Predicted effects of replacements in a minibinder against a Vibrio AraC family protein

The target is an AraC family ligand binding domain-containing protein from Vibrio.

Target sequence: MKPGYDFNAHLVAGLTPISKGNDLDFVIDRPNGMKGFIINLTVKGQGTVFHGDESFTVNEGDLLLFPTGVPHYYHRSEEAEDWYHRWIYFRPRAYWINRLKWENCINGVFITKGVHIDDQEKLELLFKQIEELSKQDEPYSDETDAQLVRAVTDSMQDEPA

Starting binder sequence: RDEEEVESLIRLAGSSSSQVSPILSYVMIIVIDDDDDDDVDEEKMDRLFRLLEEAERAEEEGDSSTASSLRKEAQSVLREIISR

Structure prediction before any mutation:
Amino acid sequence: MKPGYDFNAHLVAGLTPISKGNDLDFVIDRPNGMKGFIINLTVKGQGTVFHGDESFTVNEGDLLLFPTGVPHYYHRSEEAEDWYHRWIYFRPRAYWINRLKWENCINGVFITKGVHIDDQEKLELLFKQIEELSKQDEPYSDETDAQLVRAVTDSMQDEPA
Amino acid sequence: RDEEEVESLIRLAGSSSSQVSPILSYVMIIVIDDDDDDDVDEEKMDRLFRLLEEAERAEEEGDSSTASSLRKEAQSVLREIISR
């Protein structure tokens, strides 16, 4: 039996269950962003996200997409008791990521509000499936890429913030 | 800043209420997003995981002294993983 932590150099996914005052209740501030992409799905409560001079909130069902290099600056909304979010960090293979429309993504954070998502239950299931795939020792899988493409596409329904 | 996030993760690793999975996930993101992601020390990552889980188990059994010692060791290991 392997030790309890599987290592995938291209994909990390999980759930961060922030409650007001718990140990996870801290600010994420990555002014240079990351090399990888992050997709964030709020499943409970509310988060506050900052980009440039603007701030906005994400509520249950809302998606965030942070492309490469886009700053990360967010925390649980001060008026909310919780902010539970599922998230996916990934470093995509070039063959599919370069085929997406990136002109607007490179310049900002994407927000897709839950009212524009046809089936939020399937979206949550997609995130959970990607989390399970992240535990596998196969960094390049057609199934994984297909699920990531789906998650990215769903996250690009609205105009960048 | 990465520094505030790193300090929060180190504090979290020492906390009696630590949540092993979110801690490892945040550490993993930082490590694999580094320019040297091929240099990830899987042995130290496994050790961090075991220390945090053993500390949790010790706390559940009421052995706070052992749990505190294991969490301090976990903080030291985490500093080694993040410091390059």
């Amino acid at each position: 039996m392997k030790p309890g932590y599987d290592f995938n150099a291209h994909l990390v996914a999980g759930l961060t269950p922030i409650s007001k005052g718990n140990d996870l209740d801290f600010v994420i501030d990555r002014p240079n962003g990351m090399k990888g992409f992050i997709i964030n799905l709020t499943v409970k409560g509310q988060g506050t996200v900052f980009h440039g001079d603007e701030s906005f909130t994400v509520n249950e069902g809302d998606l965030l997409l942070f492309p490469t290099g886009v700053p990360h600056y967010y925390h649980r909304s001060e008026e909310a008791e919780d902010w539970y979010h599922r998230w996916i960090y990934f470093r995509p293979r070039a063959y599919w990521i370069n085929r997406l429309k990136w002109e607007n993504c490179i310049n900002g954070v994407f927000i897709t509000k839950g009212v524009h998502i046809d089936d939020q239950e399937k979206l949550e299931l997609l995130f959970k499936q990607i989390e399970e795939l992240s535990k596998q020792d196969e960094p390049y899988s057609d199934e994984t890429d297909a699920q990531l493409v789906r998650a990215v596409t769903d996250s690009m329904q609205d105009e960048p913030a | 800043r990465d520094e505030e996030e790193v300090e929060s993760l180190i504090r979290l690793a020492g906390s009696s209420s630590s949540q092993v999975s979110p801690i490892l996930s945040y550490v993993m993101i930082i490590v694999i997003d580094d320019d040297d992601d091929d240099d990830v020390d899987e042995e130290k990552m496994d050790r961090l995981f075991r220390l945090l889980e053993e500390a949790e188990r010790a706390e559940e059994e009421g052995d706070s002294s052992t749990a505190s010692s294991l969490r301090k060791e976990a903080q030291s290991v985490l500093r080694e993983i993040i410091s390059r």

All structures, contacts and binding effects below are computed rather than measured, and any of them could be mistaken.

1. I was wondering whether you might tell me if changing S to A at position 8, P to T at position 22 and V to I at position 40 makes this binder a weaker binder of the target. Not weaker; it is predicted to be stronger, so all three replacements carry forward into the parent sequence, the best so far. In helix 1, A8 still touches target F26, as S8 did. At the start of helix 2, P22 only touches target L24; T22 keeps that contact and adds a side-chain hydrogen bond to the backbone of target L15. In the loop, I40 loses V40's contact with target F7, while binder Y26 gains one with target W87. The new hydrogen bond is a likely contributor, since proline has no side-chain group to form one, but the three changes are not separated.

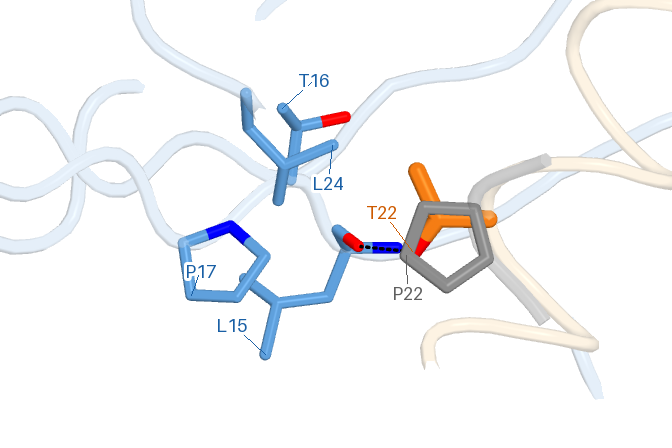
Close-up of P to T at position 22, with the old side chain in gray, the new one in orange, and target residues L15, T16, P17 and L24 in blue. In every panel, a dashed line is a polar contact in that particular model; a bond that most other predictions lack is treated as absent in the text.

2. Claim: the mutant with R to F at position 1, E to S at position 5 and D to K at position 35 is a better binder than the parent sequence. Agree or disagree? Disagree; it is predicted to bind worse, and the parent stays. In helix 1, E5 forms a salt bridge with target R30 and touches I28; S5 has only a side-chain hydrogen bond to the backbone of V27. In the loop after helix 2, D35 forms salt bridges with target K35 and R91, and its lysine replacement keeps just a faint contact with R91. F1 trades target P31 for R30. A likely reason is charge: two acidic partners of basic target residues are gone, and one is now basic itself.

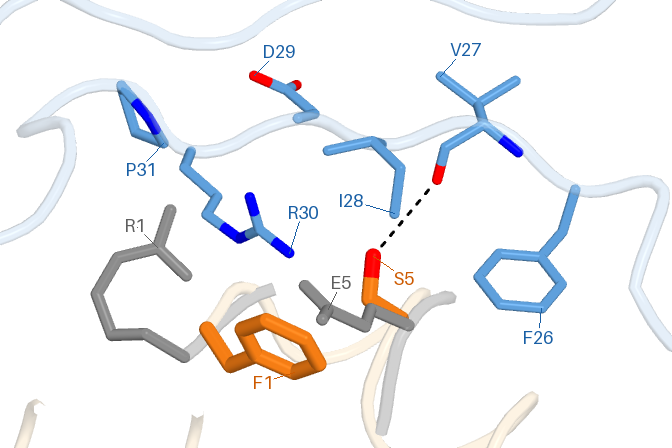
Close-up of E to S at position 5 and R to F at position 1, with target residues F26, V27, I28, D29, R30 and P31.

3. Hey, M to E at position 45 plus D to E at position 46: good idea or bad idea for binding? Bad idea; predicted binding drops, and neither replacement is kept. Both positions lie in helix 3, at the edge of the interface. M45 only grazes target Y5 and D46 only grazes G4. Afterwards E45 grazes F7, and E46 has no lasting contact. Elsewhere, binder I29 loses its contact with target W87. That nonpolar loss may matter, but the contacts at the two changed positions are too slight to explain the result.

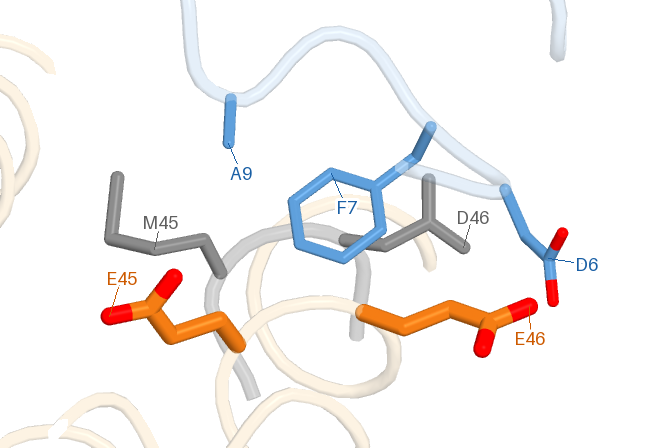
Close-up of D to E at position 46 and M to E at position 45, with the old binder laid onto the new pose and target residues D6, F7 and A9.

4. Is E to R at position 5 with Y to F at position 26 something I'd regret ordering, binding-wise? Not really; predicted binding is about unchanged, and the parent stays. R5 gives up the salt bridge with target R30 and instead touches F26, with a side-chain hydrogen bond to the backbone of V27. In helix 2, F26 of the binder loses the tyrosine's hydrogen bond to target T16 and its contact with W87, but touches D23, L24 and F26. The binder also sits differently on the target, so new contacts may offset the lost ones. The E5 salt bridge looks helpful rather than indispensable.

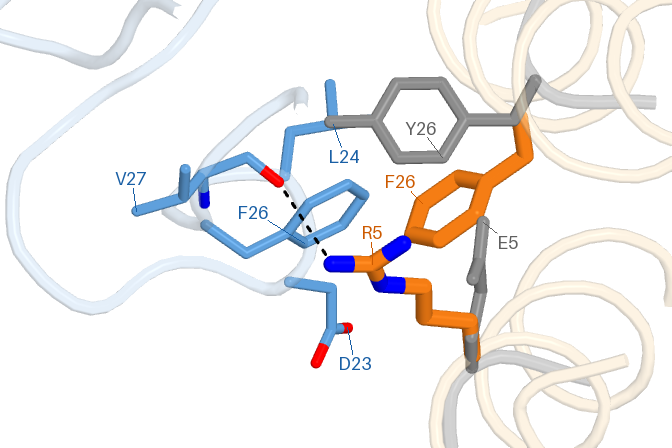
Close-up of Y to F at position 26 and E to R at position 5, with the old binder laid onto the new pose and target residues D23, L24, F26 and V27.

5. I was wondering whether you might tell me if S to Y at position 25 and I to F at position 32 make this a weaker binder of the target. Yes, a weaker binder by prediction, so neither is carried forward. Both residues are in helix 2. S25 sits against target W87; Y25 keeps that contact and adds H85 and a hydrogen bond to Y74. I32 touches target F7, A9 and Y89, whereas F32 is left with a backbone hydrogen bond to R30. The binder shifts, losing E5's salt bridge with R30 and the hydrogen bonds from S15 to D23 and from Y26 to T16. The larger side chains may force that shift, at a cost greater than Y25's gains.

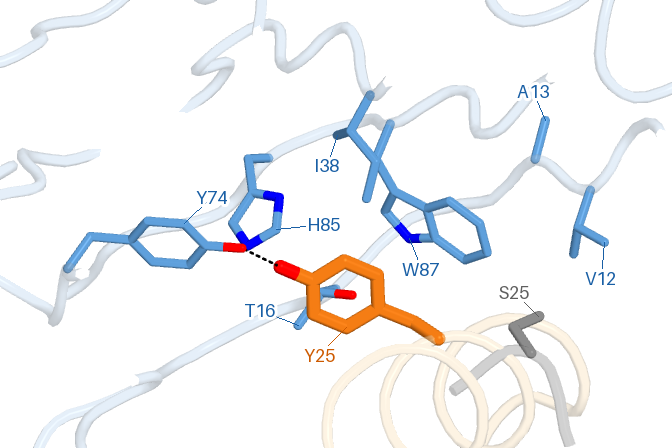
Close-up of S to Y at position 25, with target residues V12, A13, T16, I38, Y74, H85 and W87.

6. Claim: the mutant with Y to R at position 26 and F to H at position 49 is a better binder than the parent sequence. Agree or disagree? Disagree; it is predicted to be about equal, and the parent stays. In helix 2, R26 keeps the contact with target W87 but loses F26 and the hydrogen bond to T16, and its positive charge lies near that of target R30. In helix 3, F49 touches target G4 and Y5, while H49 holds no lasting contact. Binder I32 also loses target F7. On contacts alone a drop would be expected, so they do not explain the even result.

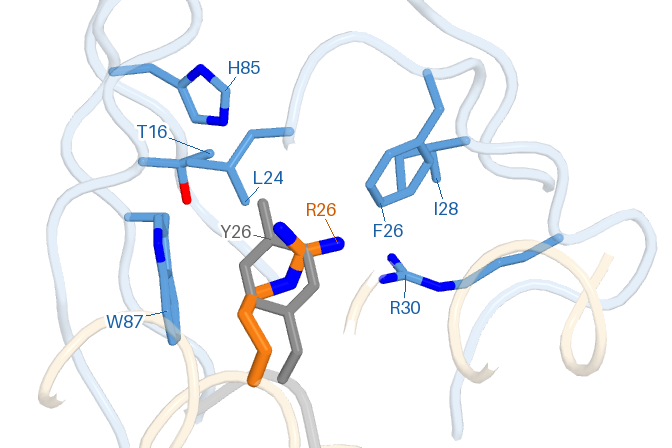
Close-up of Y to R at position 26, with target residues T16, L24, F26, I28, R30, H85 and W87.

7. Hey, R to F at position 1, D to E at position 2 and D to E at position 46: good idea or bad idea for binding? Neither, really; predicted binding holds steady, and the parent stays. F1 leaves target P31 for R30 and M34. At the start of helix 1, D2 has a side-chain hydrogen bond to the backbone of target D29; E2 loses it, touching D29 and P31 with its negative charge close to D29's. In helix 3, E46 now reaches target F7. Binder M28 loses Y5 and I32 loses F7. Gains and losses appear to balance, and the acidic charge at positions 2 and 46 is unchanged.

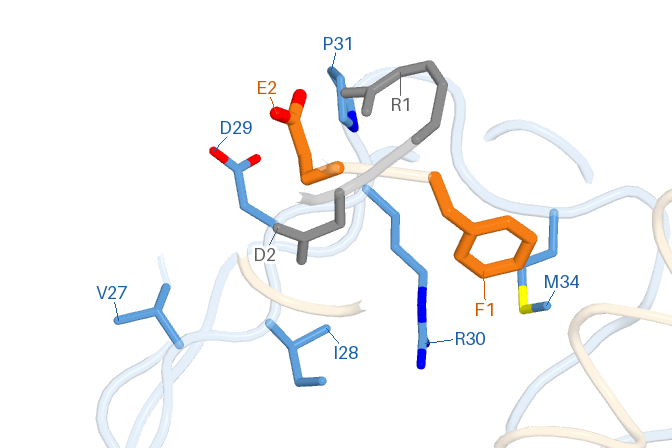
Close-up of D to E at position 2 and R to F at position 1, with target residues V27, I28, D29, R30, P31 and M34.

8. Is the trio of A to V at position 8, L to Y at position 24 and S to R at position 25 something I'd regret ordering, binding-wise? Probably; predicted binding gets worse, and the parent stays. In helix 1, V8 loses A8's contact with target F26. In helix 2, position 24 has no lasting contact before or after, while R25 keeps W87 and adds V12. The binder shifts: Q19 gains contacts with N22 and D23 and T22 gains T16, but E5 loses its salt bridge with R30, and L12 and S15 lose D23. Bulk is a plausible cause, as all three new side chains are larger, though none can be singled out.

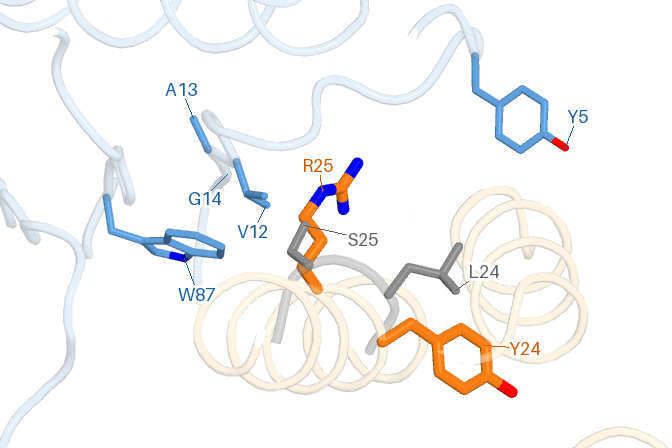
Close-up of S to R at position 25 and L to Y at position 24, with target residues Y5, V12, A13, G14 and W87.

9. I was wondering whether you might tell me if S to F at position 18 and R to E at position 50 make this a weaker binder of the target. Not weaker; stronger, in fact, by prediction, and both replacements join the parent sequence. In the loop between helices 1 and 2, S18 has no lasting contact, whereas F18 touches target P17, N22 and L24. In helix 3, R50 only grazes target P3 and E50 touches nothing steadily. Binder Y26 gains L24 but loses W87 and its hydrogen bond to T16, and T22 loses L24. The likely gain is F18's large nonpolar surface, though R50E is not tested apart from it.

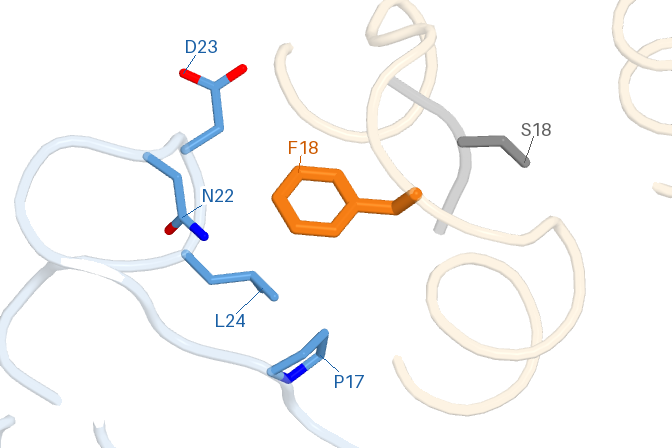
Close-up of S to F at position 18, with the old binder laid onto the new pose and target residues P17, N22, D23 and L24.

10. Claim: the mutant with A to F at position 8 and F to V at position 18 is a better binder than the parent sequence. Agree or disagree? Disagree; it is predicted to be about equal, so A8 and F18 stay. F8 keeps target F26 and adds L24, while V18 keeps L24 but gives up P17 and N22. Binder Y26 loses L24 and F26 but regains its hydrogen bond to T16, and S15 and S17 both regain contact with D23. Nonpolar surface added at position 8 may make up for that lost at position 18.

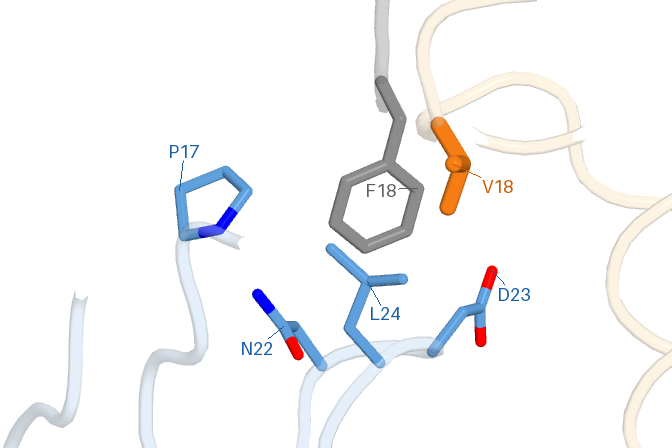
Close-up of F to V at position 18, with target residues P17, N22, D23 and L24.

11. Hey, F to S at position 18 plus T to D at position 22: good idea or bad idea for binding? Bad idea; predicted binding drops by a large margin, and the parent stays. S18 merely grazes target D23, losing the contacts with P17, N22 and L24. D22 loses T22's side-chain hydrogen bond to the backbone of target L15 and only brushes L15 and L24. Binder M28 also loses F7. The likely cost is the loss of both a nonpolar contact and a hydrogen bond, but how it divides between the two positions is unknown.

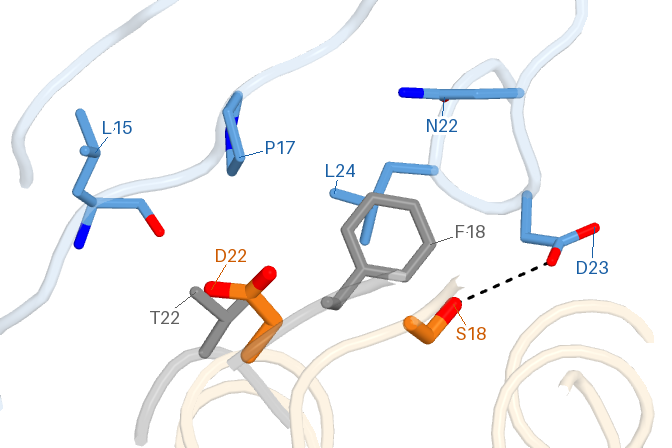
Close-up of F to S at position 18 and T to D at position 22, with target residues L15, P17, N22, D23 and L24.

12. Is R to S at position 1 with I to L at position 29 something I'd regret ordering, binding-wise? No, it is predicted to improve binding, and both replacements join the parent sequence. R1 has no lasting contact, and S1 only grazes target D29. In the middle of helix 2, I29 touches target V12, M34, W87 and Y89. L29 keeps all but V12, which binder I32 now touches instead. Leucine preserves the nonpolar character that this patch suits, but the contacts barely change and do not explain the gain.

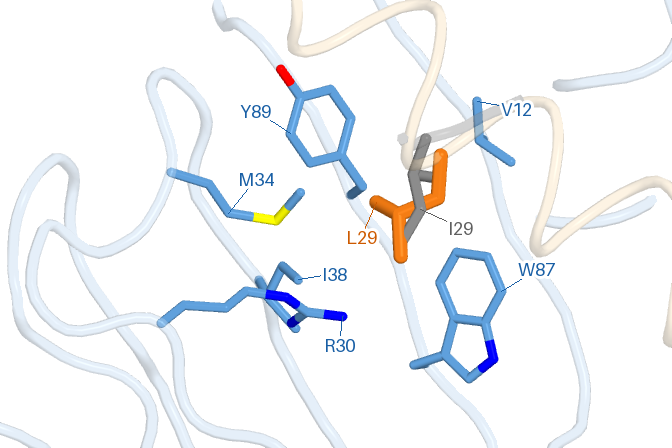
Close-up of I to L at position 29, with target residues V12, R30, M34, I38, W87 and Y89.

13. I was wondering whether you might tell me if S to N at position 15, Y to Q at position 26 and D to N at position 33 make this a weaker binder of the target. Not weaker, just equivalent by prediction, and the parent stays. N15, in the first loop, turns a graze of target D23 into a hydrogen bond. Q26 keeps L24, loses F26 and gains a hydrogen bond to T16. Late in helix 2, D33 touches M34, K35 and Y89 and hydrogen bonds with K35, G36, Y89 and R91; N33 keeps only M34. The new polar contacts may offset part of that loss, but the even result remains surprising.

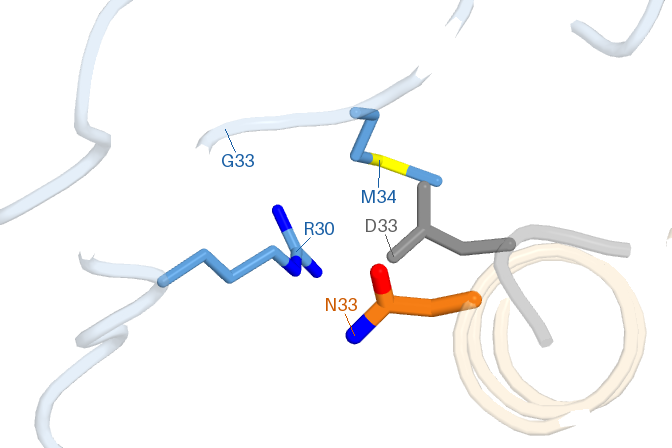
Close-up of D to N at position 33, with the old binder laid onto the new pose and target residues R30, G33 and M34.

14. Claim: the mutant with R to N at position 11, Y to D at position 26 and L to K at position 29 is a better binder than the parent sequence. Agree or disagree? Disagree; it is predicted to bind far worse, and the parent stays. Before the change, R11 in helix 1 touches target D23, Y26 touches L24 and F26, and L29 touches M34, W87 and Y89. The model settles on no reliable placement for the mutant, so its new contacts cannot be read. A likely factor is that D26 and K29 put charge where the parent offers largely nonpolar surface, but the three changes are not separated.

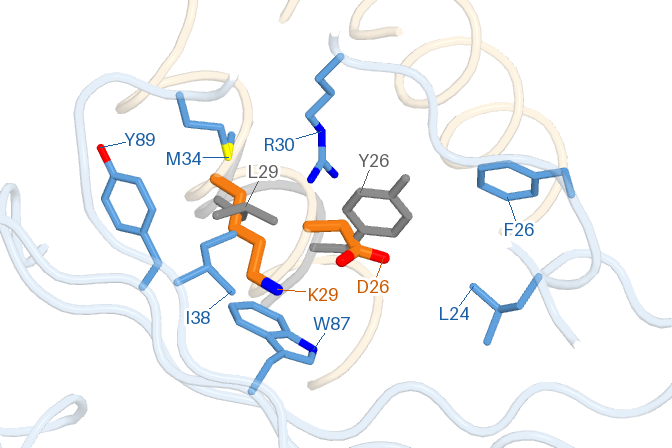
Close-up of L to K at position 29 and Y to D at position 26, with the mutant laid onto the parent's pose and target residues L24, F26, R30, M34, I38, W87 and Y89.

15. Hey, M to K at position 28 plus D to N at position 33: good idea or bad idea for binding? Neither, really; predicted binding holds steady, and the parent stays. In helix 2, M28 touches only target V12, while K28 touches Y5, F7 and V12. N33 keeps M34, K35 and Y89, along with side-chain hydrogen bonds to Y89 and the backbone of K35, but loses those to G36 and R91. S1 and S25 each gain a hydrogen bond, to D29 and A13. Asparagine is close to aspartate in size and still polar, which may be why much of this network survives.

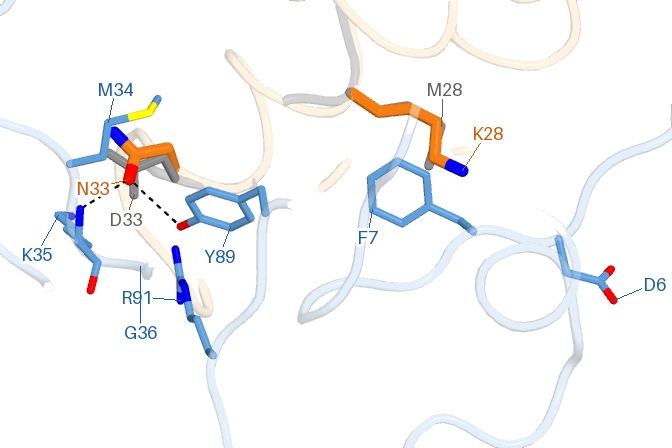
Close-up of D to N at position 33 and M to K at position 28, with target residues D6, F7, M34, K35, G36, Y89 and R91.

The best sequence overall is the parent as it stands after S1 and L29 join. It differs from the start by S1, A8, F18, T22, L29, I40 and E50, and is predicted to bind far better.

Final binder sequence: SDEEEVEALIRLAGSSSFQVSTILSYVMLIVIDDDDDDDIDEEKMDRLFELLEEAERAEEEGDSSTASSLRKEAQSVLREIISR

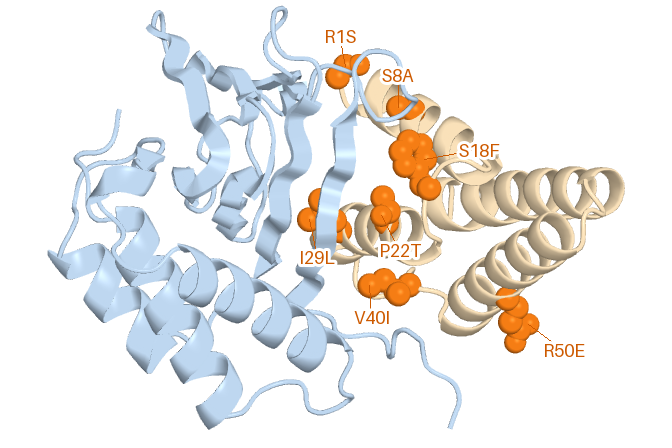
The whole final complex, with the target in pale blue, the binder in pale orange, and the side chains that differ from the start as orange spheres.

What does this target want from a binder? The predictions favor a nonpolar helix 2 face. Position 29 suits isoleucine or leucine against M34, W87 and Y89; lysine appears only in a far weaker trio. Isoleucine at 32 serves A9, V12 and Y89, and phenylalanine there belongs to a weaker pair. Position 25 seems to want a small residue beside W87, since tyrosine and arginine both appear in weaker mutants.

At 18, a nonpolar side chain reaches L24, and valine holds even with phenylalanine when F8 comes with it. At 22, threonine's hydrogen bond to the backbone of L15 is worth keeping; aspartate loses it in a far weaker pair.

Acidic residues at 5 and 35 suit the basic R30, K35 and R91. Position 5 is forgiving, as arginine is tolerated alongside F26, but lysine at 35 is best avoided. Position 33 accepts aspartate or asparagine, and position 26 accepts several residues, though aspartate is a risk. Because most of these changes are tested together, each lesson is a lead to check one replacement at a time.